User: The target is LeuO, an HTH-type transcriptional regulator from Pseudomonadota, possibly just one domain of it. The binder is an antibody Fv.

Target sequence: MTDLCKLDLNLLKAFVVLLDECNVSRSAQRLSVTQPAMSGILNRLRESFNDPLFVRVQHGMQPTDRAIELGKIARQILTDTPLSTNTPQQAGCLK

Starting binder: VH: EVQLEQSGAELMKPGASVKISCKATGYTSTAYDMEWIKQRPGHSLEWIGEIDTDENKIYYNEKVKGKVTFTADASSNTAYMQLSSLTSEDSAVYYCARIYGGRFYWGQGTTLTVSS VL: DIELTQSPATLSVTPGDSVSLSCRASQSVSLKLHWYQQKSHESPRLLIKYADTLLSGIPSRFSGSGSGTDFTLSINSVETEDFGVYFCQQIKGGPSTFGGGTKLDIK

Structure prediction before any mutation:
Amino acid sequence: MTDLCKLDLNLLKAFVVLLDECNVSRSAQRLSVTQPAMSGILNRLRESFNDPLFVRVQHGMQPTDRAIELGKIARQILTDTPLSTNTPQQAGCLK
Amino acid sequence: EVQLEQSGAELMKPGASVKISCKATGYTSTAYDMEWIKQRPGHSLEWIGEIDTDENKIYYNEKVKGKVTFTADASSNTAYMQLSSLTSEDSAVYYCARIYGGRFYWGQGTTLTVSS
Amino acid sequence: DIELTQSPATLSVTPGDSVSLSCRASQSVSLKLHWYQQKSHESPRLLIKYADTLLSGIPSRFSGSGSGTDFTLSINSVETEDFGVYFCQQIKGGPSTFGGGTKLDIK
Repeated sequence: MTDLCKLDLNLLKAFVVLLDECNVSRSAQRLSVTQPAMSGILNRLRESFNDPLFVRVQHGMQPTDRAIELGKIARQILTDTPLSTNTPQQAGCLK
Repeated sequence: EVQLEQSGAELMKPGASVKISCKATGYTSTAYDMEWIKQRPGHSLEWIGEIDTDENKIYYNEKVKGKVTFTADASSNTAYMQLSSLTSEDSAVYYCARIYGGRFYWGQGTTLTVSS
Repeated sequence: DIELTQSPATLSVTPGDSVSLSCRASQSVSLKLHWYQQKSHESPRLLIKYADTLLSGIPSRFSGSGSGTDFTLSINSVETEDFGVYFCQQIKGGPSTFGGGTKLDIK
């Protein structure tokens, strides 16, 4: 699945948090979930986009170029969504 | 709001050692991800390394390995950088920095002067 | 180590001018380049992450572009508060490195 418009909004919010923190533990804290739950979310995102999204480098975790590009679209979708809830909603697609 | 407060300026002799502190305050965090950056007067920034207590890992720039030691104290939310065998080339402003909530927070800097 | 070369070293402008600052990497860093502003006696401030993503609270007159080896920071209609030194940073590989800086001075 490569279409951001089909992704659960909660999963999309988690993706943006991962992009902001570039750290699973901090992302888990920010989302009030356990670190294993956050790792599971990352795995679902990887499957949905068929991309690693984040890779380990010499001094930490960094997004792939694909993740950086997807992040711009993801933030736009979250900004354009009138309700920010835990209820899954289909966000509007820009293209 | 996250705030990074560094220890004060240091005047040291060559050959001595110094320990610079960086205390984090603000939103709750038990993680001590802290980067350290050096800036000599009139020069660019130089990445020294990072301590990541979540993964129990320390990363040093290879050029400073053996010069620098990172530690952290969870009970005081404080990260430390020790520099040993000081020379005049160690004279610089040293910054701690961390990413939190998508923002990059910097300490105010600690000026180290090494002179005979 | 990946070397970043910033040009020009100094740029003197009048408020209201538009400027572009260059950062060239010795090898591709893809999109993994950040831009900082440092005013005299202050800590650096992150302006732009990942080549072109403006941080919240940074005025929209700032923009970034480029990928690979060639990157540009643009300031549309410079204001007096924009004077200072601008650094690029790569986070792609090896130890993270910074450019030598471009000083933006009032003419």

Where is the site?

Expert: It spans helical residues from D20 to R30 and from D65 to R75, the loop residues Q58 and H59, and Q62 and P63 on a strand. Target residues have no prefix, while H: and L: mark the binder's heavy and light chains, each numbered sequentially rather than by an antibody scheme. Every structure and binding outcome here is a computed prediction, not a measurement.

User: Say we engineer H:D52N into the binder. Gain, loss, or no real change?

Expert: No real change is predicted, so the start remains our reference, the best design so far. This CDR-H2 aspartate only grazes N23, and asparagine has no lasting contact, suggesting that the charge matters little.

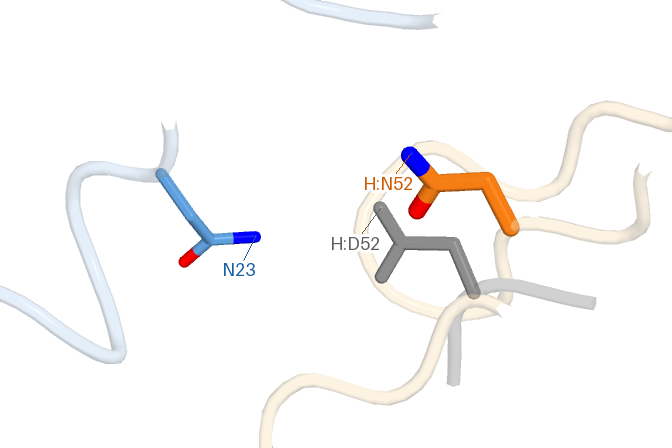
H:D52N beside N23, with the old side chain gray, the new one orange and the target blue. Dashes in these pictures mark polar contacts in a single prediction; only those that persist from model to model count as bonds in the text.

User: Evaluate the effect of H:Y59H, L:K32D, L:K49A and L:I91Q on affinity.

Expert: Predicted affinity drops sharply. In the reference, H:Y59 rests against Q58 and H59, L:K32 hydrogen-bonds to Q62 and the P63 backbone, L:K49 forms a salt bridge with D20, and the L:I91 backbone bonds to Q62. The variant cannot be placed reliably, so which of these contacts suffers is unknown.

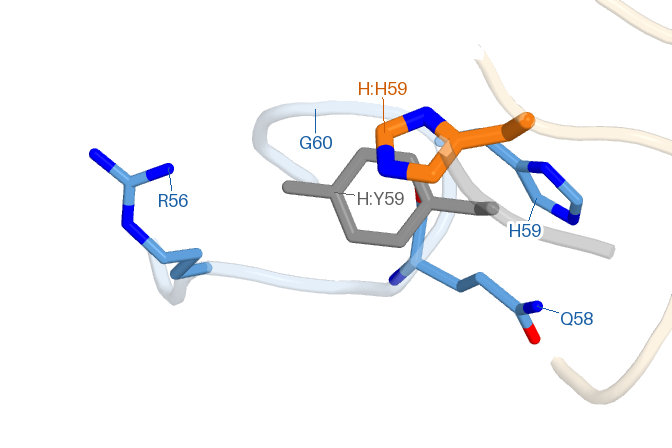
H:Y59H with target R56, Q58, H59 and G60.

User: Does the design with L:Y50H and L:G94K bind more tightly than the reference?

Expert: No, modelled binding is weaker. L:Y50 in CDR-L2 lies against P63 and I68, while L:G94 in CDR-L3 just brushes Q58. A smaller, more polar ring may cover that nonpolar patch less well, but the new pose is uncertain and either swap could be responsible.

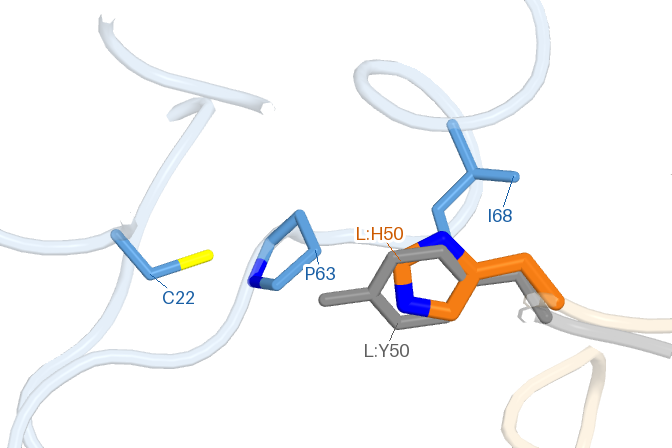
L:Y50H with C22, P63 and I68.

User: Does L:I91T strengthen the binder's hold?

Expert: No, predicted binding stays roughly where it is. This CDR-L3 position bonds to Q62 through its backbone, which threonine also does. Elsewhere, H:A31 gains contact with R26 and L:K32 loses its bond to Q62. The reference keeps isoleucine.

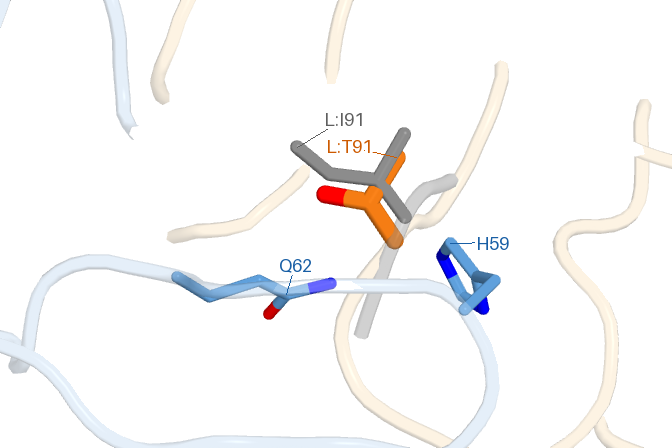
L:I91T with target H59 and Q62.

User: What is the net effect of altering the reference with H:D33E?

Expert: No net effect is predicted. Both acids form a salt bridge from CDR-H1 to R26, so the pairing seems to tolerate the extra length without profiting from it.

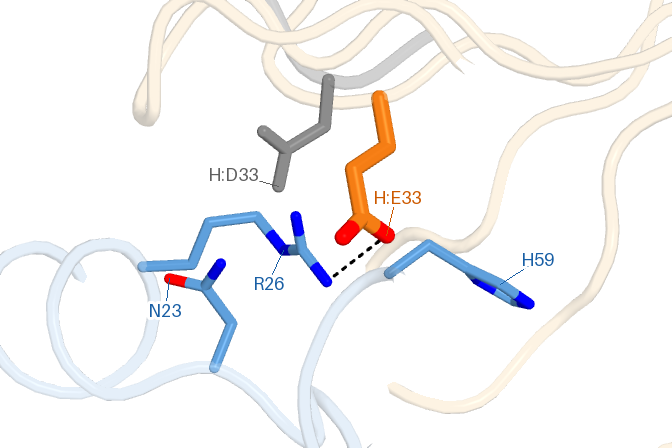
H:D33E with target N23, R26 and H59.

User: Should I prioritize H:G101R with L:K32T?

Expert: No, deprioritize it, as predicted binding falls. H:R101 in CDR-H3 keeps the backbone bond to E21 but brings a positive charge near R30. The shorter L:T32 loses lysine's bonds to Q62 and P63 and hardly reaches I68. Repulsion and lost bonds may both contribute.

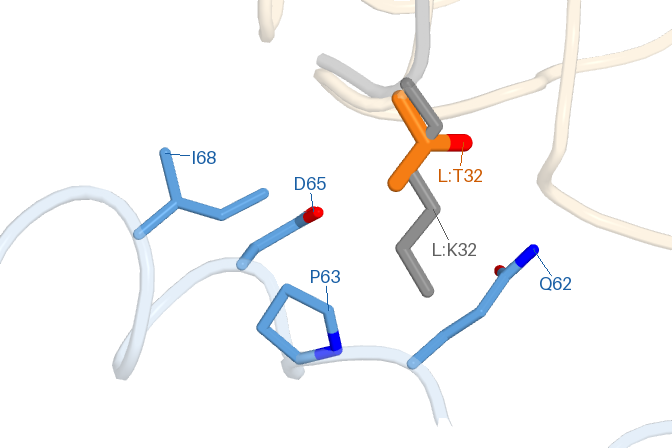
L:K32T with Q62, P63, D65 and I68.

User: Say we introduce L:D52T and L:G94H. Gain, loss, or no real change?

Expert: A predicted loss. Histidine settles against Q58 and H59, where glycine offers almost nothing, but threonine reduces the CDR-L2 salt bridge with K72 to simple packing. Losing the charge pair plausibly outweighs the added contact.

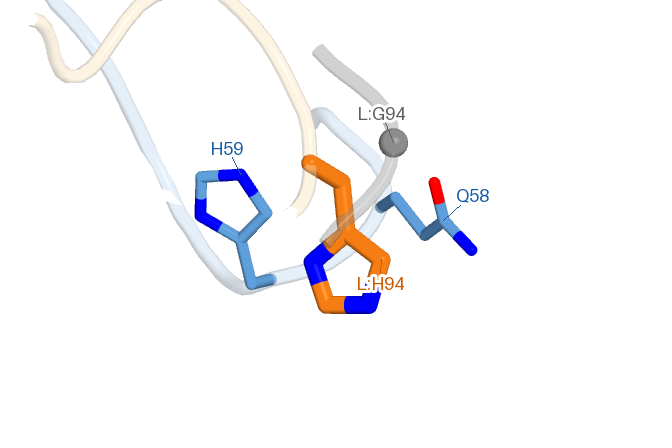
L:G94H with target Q58 and H59.

User: Evaluate how H:G102R with L:I91L affects affinity.

Expert: Computed affinity decreases. H:G102 skims D20, E21 and R30, whereas arginine presses against D20 and approaches the positive R75. Leucine preserves the backbone bond to Q62. Repulsion or crowding from the arginine is possible, though the swaps are not separated.

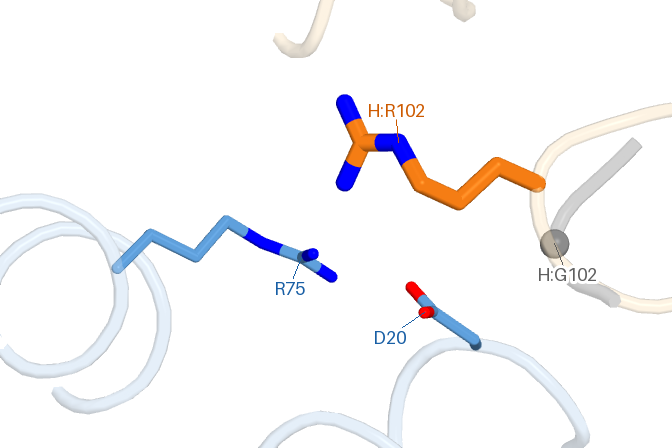
H:G102R with D20 and R75.

User: Does the H:I58T design bind more tightly than the reference?

Expert: No, predicted binding is essentially unchanged. The pose shifts, but neither side chain at this CDR-H2 position keeps hold of the target.

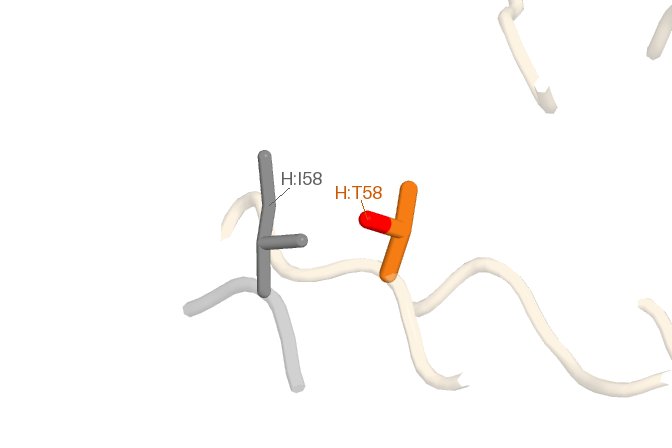
H:I58T, with no target residue near enough to draw.

User: Do L:S30K, L:K49W, L:Y50W and L:D52W together strengthen the hold?

Expert: No, modelled binding gets far weaker. These swaps replace the side chains that hydrogen-bond to D65, pair with D20 and K72, and cover P63 and I68. Three bulky tryptophans may overcrowd this partly charged surface, but there is no dependable pose to confirm it.

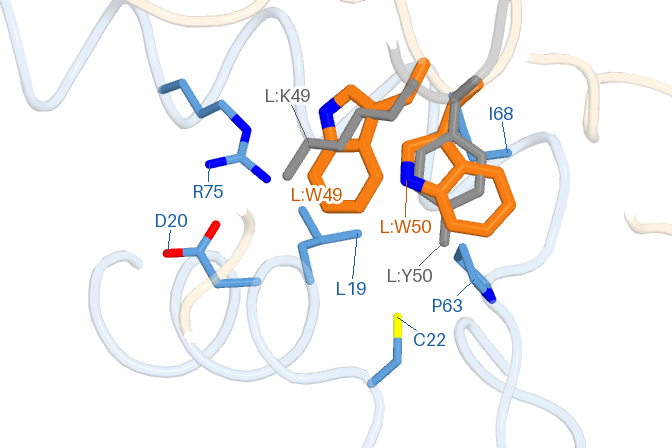
L:Y50W and L:K49W with target residues including D20, P63, I68 and R75.

User: What is the net effect of L:K32T, L:K49H, L:I91L and L:S96H?

Expert: A large net loss in predicted binding. The lysines that reach Q62, P63 and D20 both become shorter residues, which may break those links. In the reference, L:I91 bonds through its backbone and L:S96 only brushes H59. The new arrangement is too uncertain to assign blame.

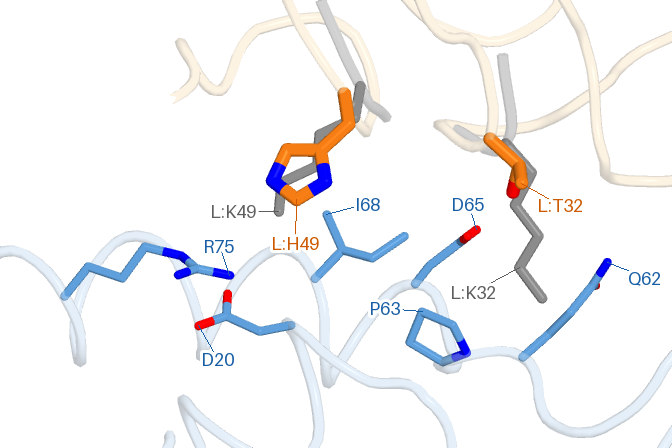
L:K32T and L:K49H with target residues including D20, Q62, P63 and R75.

User: Should I prioritize the design with H:T53V, H:I58T, H:I99R and L:K32H?

Expert: Yes, predicted binding rises, and all four swaps enter the new reference. L:H32 keeps the bond to the P63 backbone and lays its ring against Q62 and P63, giving up lysine's Q62 bond and I68 contact. H:I99 only grazes D20 and R26, while arginine rests against the acidic E21, albeit near the positive R26. Neither H:53 nor H:58 has steady contact before or after, so the other two swaps are likelier contributors, though neither is isolated.

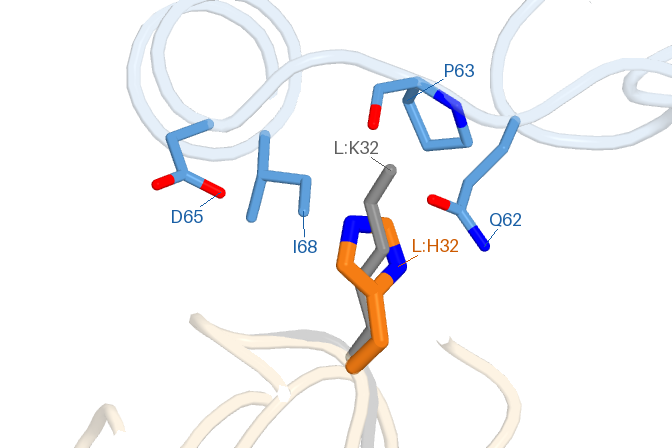
L:K32H with Q62, P63, D65 and I68.

User: Say we add H:G102K and L:H32W. Gain, loss, or no real change?

Expert: A large predicted loss. Lysine replaces a glycine lying lightly against D20 and E21, and tryptophan enlarges the ring fitted against Q62 and P63. Either spot may lack room, but the model gives no trustworthy placement to check.

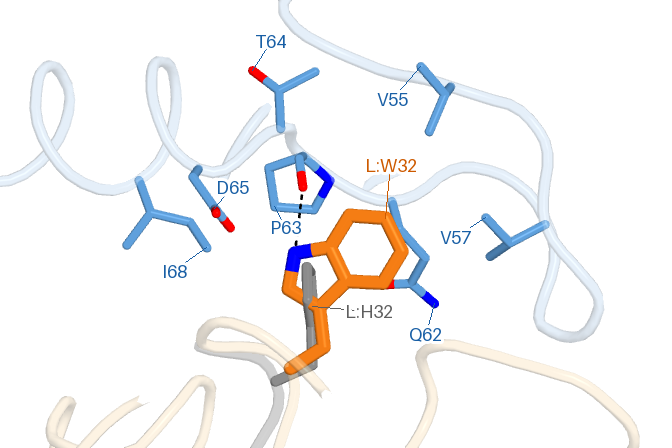
L:H32W with target residues including Q62, P63, D65 and I68.

User: Evaluate the effect of the reverse swap H:T58I on affinity.

Expert: There is no discernible effect on predicted affinity. Neither residue engages the target, although elsewhere the H:T30 backbone gains a bond to Q29 and H:K57 nears the like-charged R56. The earlier gain apparently does not need H:T58, which nevertheless stays in the reference.

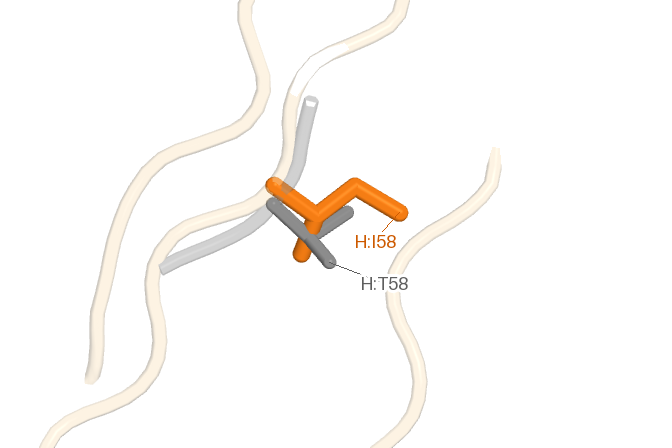
H:T58I, with the old binder laid onto the new pose and no target residue near enough to draw.

User: Does H:D52T with H:G102T bind more tightly than the reference?

Expert: No, it is predicted to bind more weakly. H:T52 loses a faint contact with N23, and H:T102 skims D20 and R75 instead of D20 and E21. Nearby, H:R99 and H:G101 both let go of E21, though H:R99 also escapes R26. Since H:D52N is neutral, a side chain at H:102 disturbing CDR-H3 seems the likelier cause.

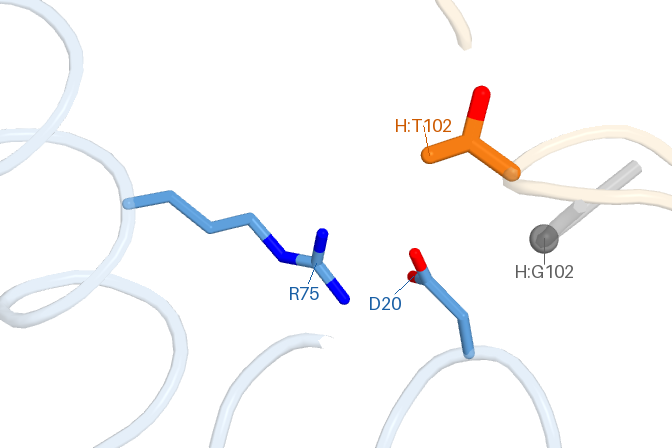
H:G102T with D20 and R75.

User: Does L:T53Q strengthen the binder's hold?

Expert: Yes, it strengthens predicted binding and joins the reference. Threonine at this CDR-L2 position scarcely reaches K72. Glutamine lies along K72 and hydrogen-bonds to the I68 backbone, so its longer reach and amide tip probably explain the gain.

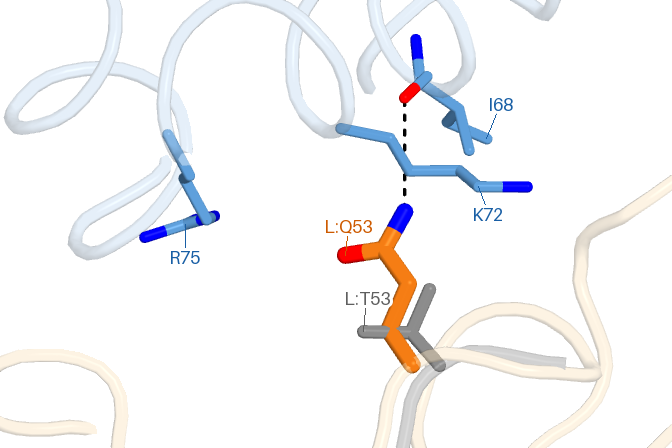
L:T53Q with I68, K72 and R75.

User: What is the net effect of H:G101T with L:L31Y?

Expert: A net loss in modelled binding. H:T101 retains the backbone bond to E21. In CDR-L1, tyrosine keeps leucine's contacts with I68 and E69, adding packing against D65 and a hydrogen bond to E69. However, L:Q53 loses its bond to I68, so the new contacts may come at a neighbor's expense.

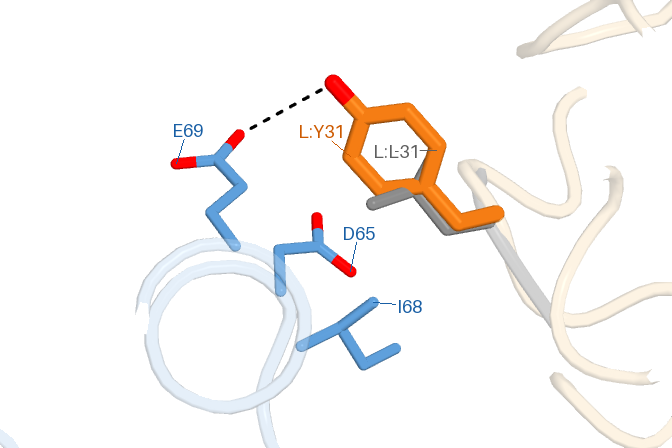
L:L31Y with D65, I68 and E69.

User: Should I prioritize L:I91T with L:G94F?

Expert: Yes, binding is expected to rise, and both swaps carry forward. Phenylalanine covers Q58 and H59, where glycine merely brushes H59, and L:T91 keeps the backbone bond to Q62. The H:A31 backbone gains a bond to Q29, while H:W47 loses contact with H59. L:I91T alone is neutral in the starting binder, which points toward the phenyl ring, but the swaps could cooperate.

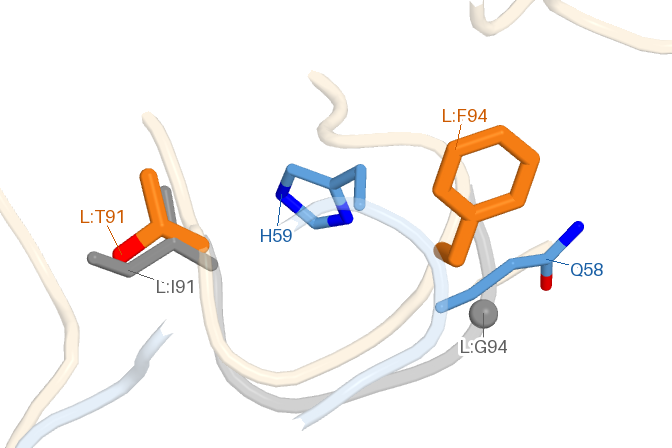
L:G94F and L:I91T with target Q58 and H59.

User: Which design is best overall?

Expert: That latest reference, carrying H:T53V, H:I58T, H:I99R, L:K32H, L:T53Q, L:I91T and L:G94F. Its predicted binding is far better than the start's, with moderate confidence in the modelled interface.

Final binder: VH: EVQLEQSGAELMKPGASVKISCKATGYTSTAYDMEWIKQRPGHSLEWIGEIDVDENKTYYNEKVKGKVTFTADASSNTAYMQLSSLTSEDSAVYYCARRYGGRFYWGQGTTLTVSS VL: DIELTQSPATLSVTPGDSVSLSCRASQSVSLHLHWYQQKSHESPRLLIKYADQLLSGIPSRFSGSGSGTDFTLSINSVETEDFGVYFCQQTKGFPSTFGGGTKLDIK

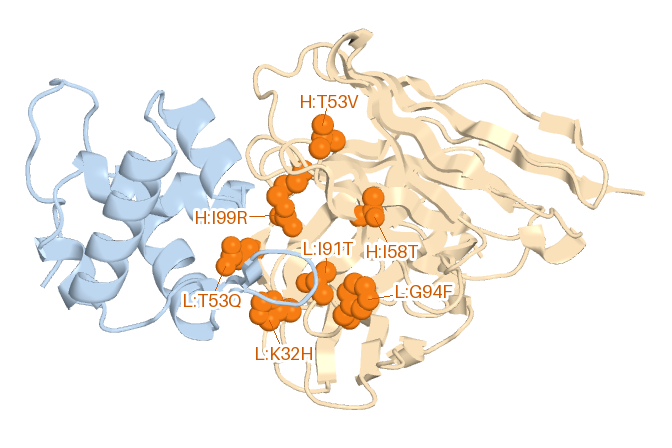
The final complex, with the target pale blue, the binder pale orange and side chains that differ from the start as orange spheres.

User: What does this target want from a binder?

Expert: The predictions favor a light chain fitted closely to the stretch from Q58 to K72. That means rings at L:H32 and L:Y50 around P63 and I68, an acid at L:D52 for K72, and a long polar side chain at L:Q53, the only gain traced to a single swap. L:S30 bonds to D65, with leucine packing beside it. Phenylalanine at L:94 appears to suit Q58 and H59, alongside backbone bonds from L:T91 and L:K92 to Q62.

On the heavy chain, the favored design meets E21 with H:R99 and the H:G101 backbone, and keeps glycine at H:102. H:S29 through H:A31 bond to Q29, H:D54 bonds to S25, and H:E50 and H:Y59 rest against target H59.

The predictions disfavor designs that add a side chain at H:101 or H:102, put threonine, aspartate or tryptophan at L:32, or replace L:K49, L:Y50 or L:D52. All of these warnings come from combined swaps, so each is tentative. Added contact seems most useful when the neighboring hydrogen bonds and salt bridges survive it.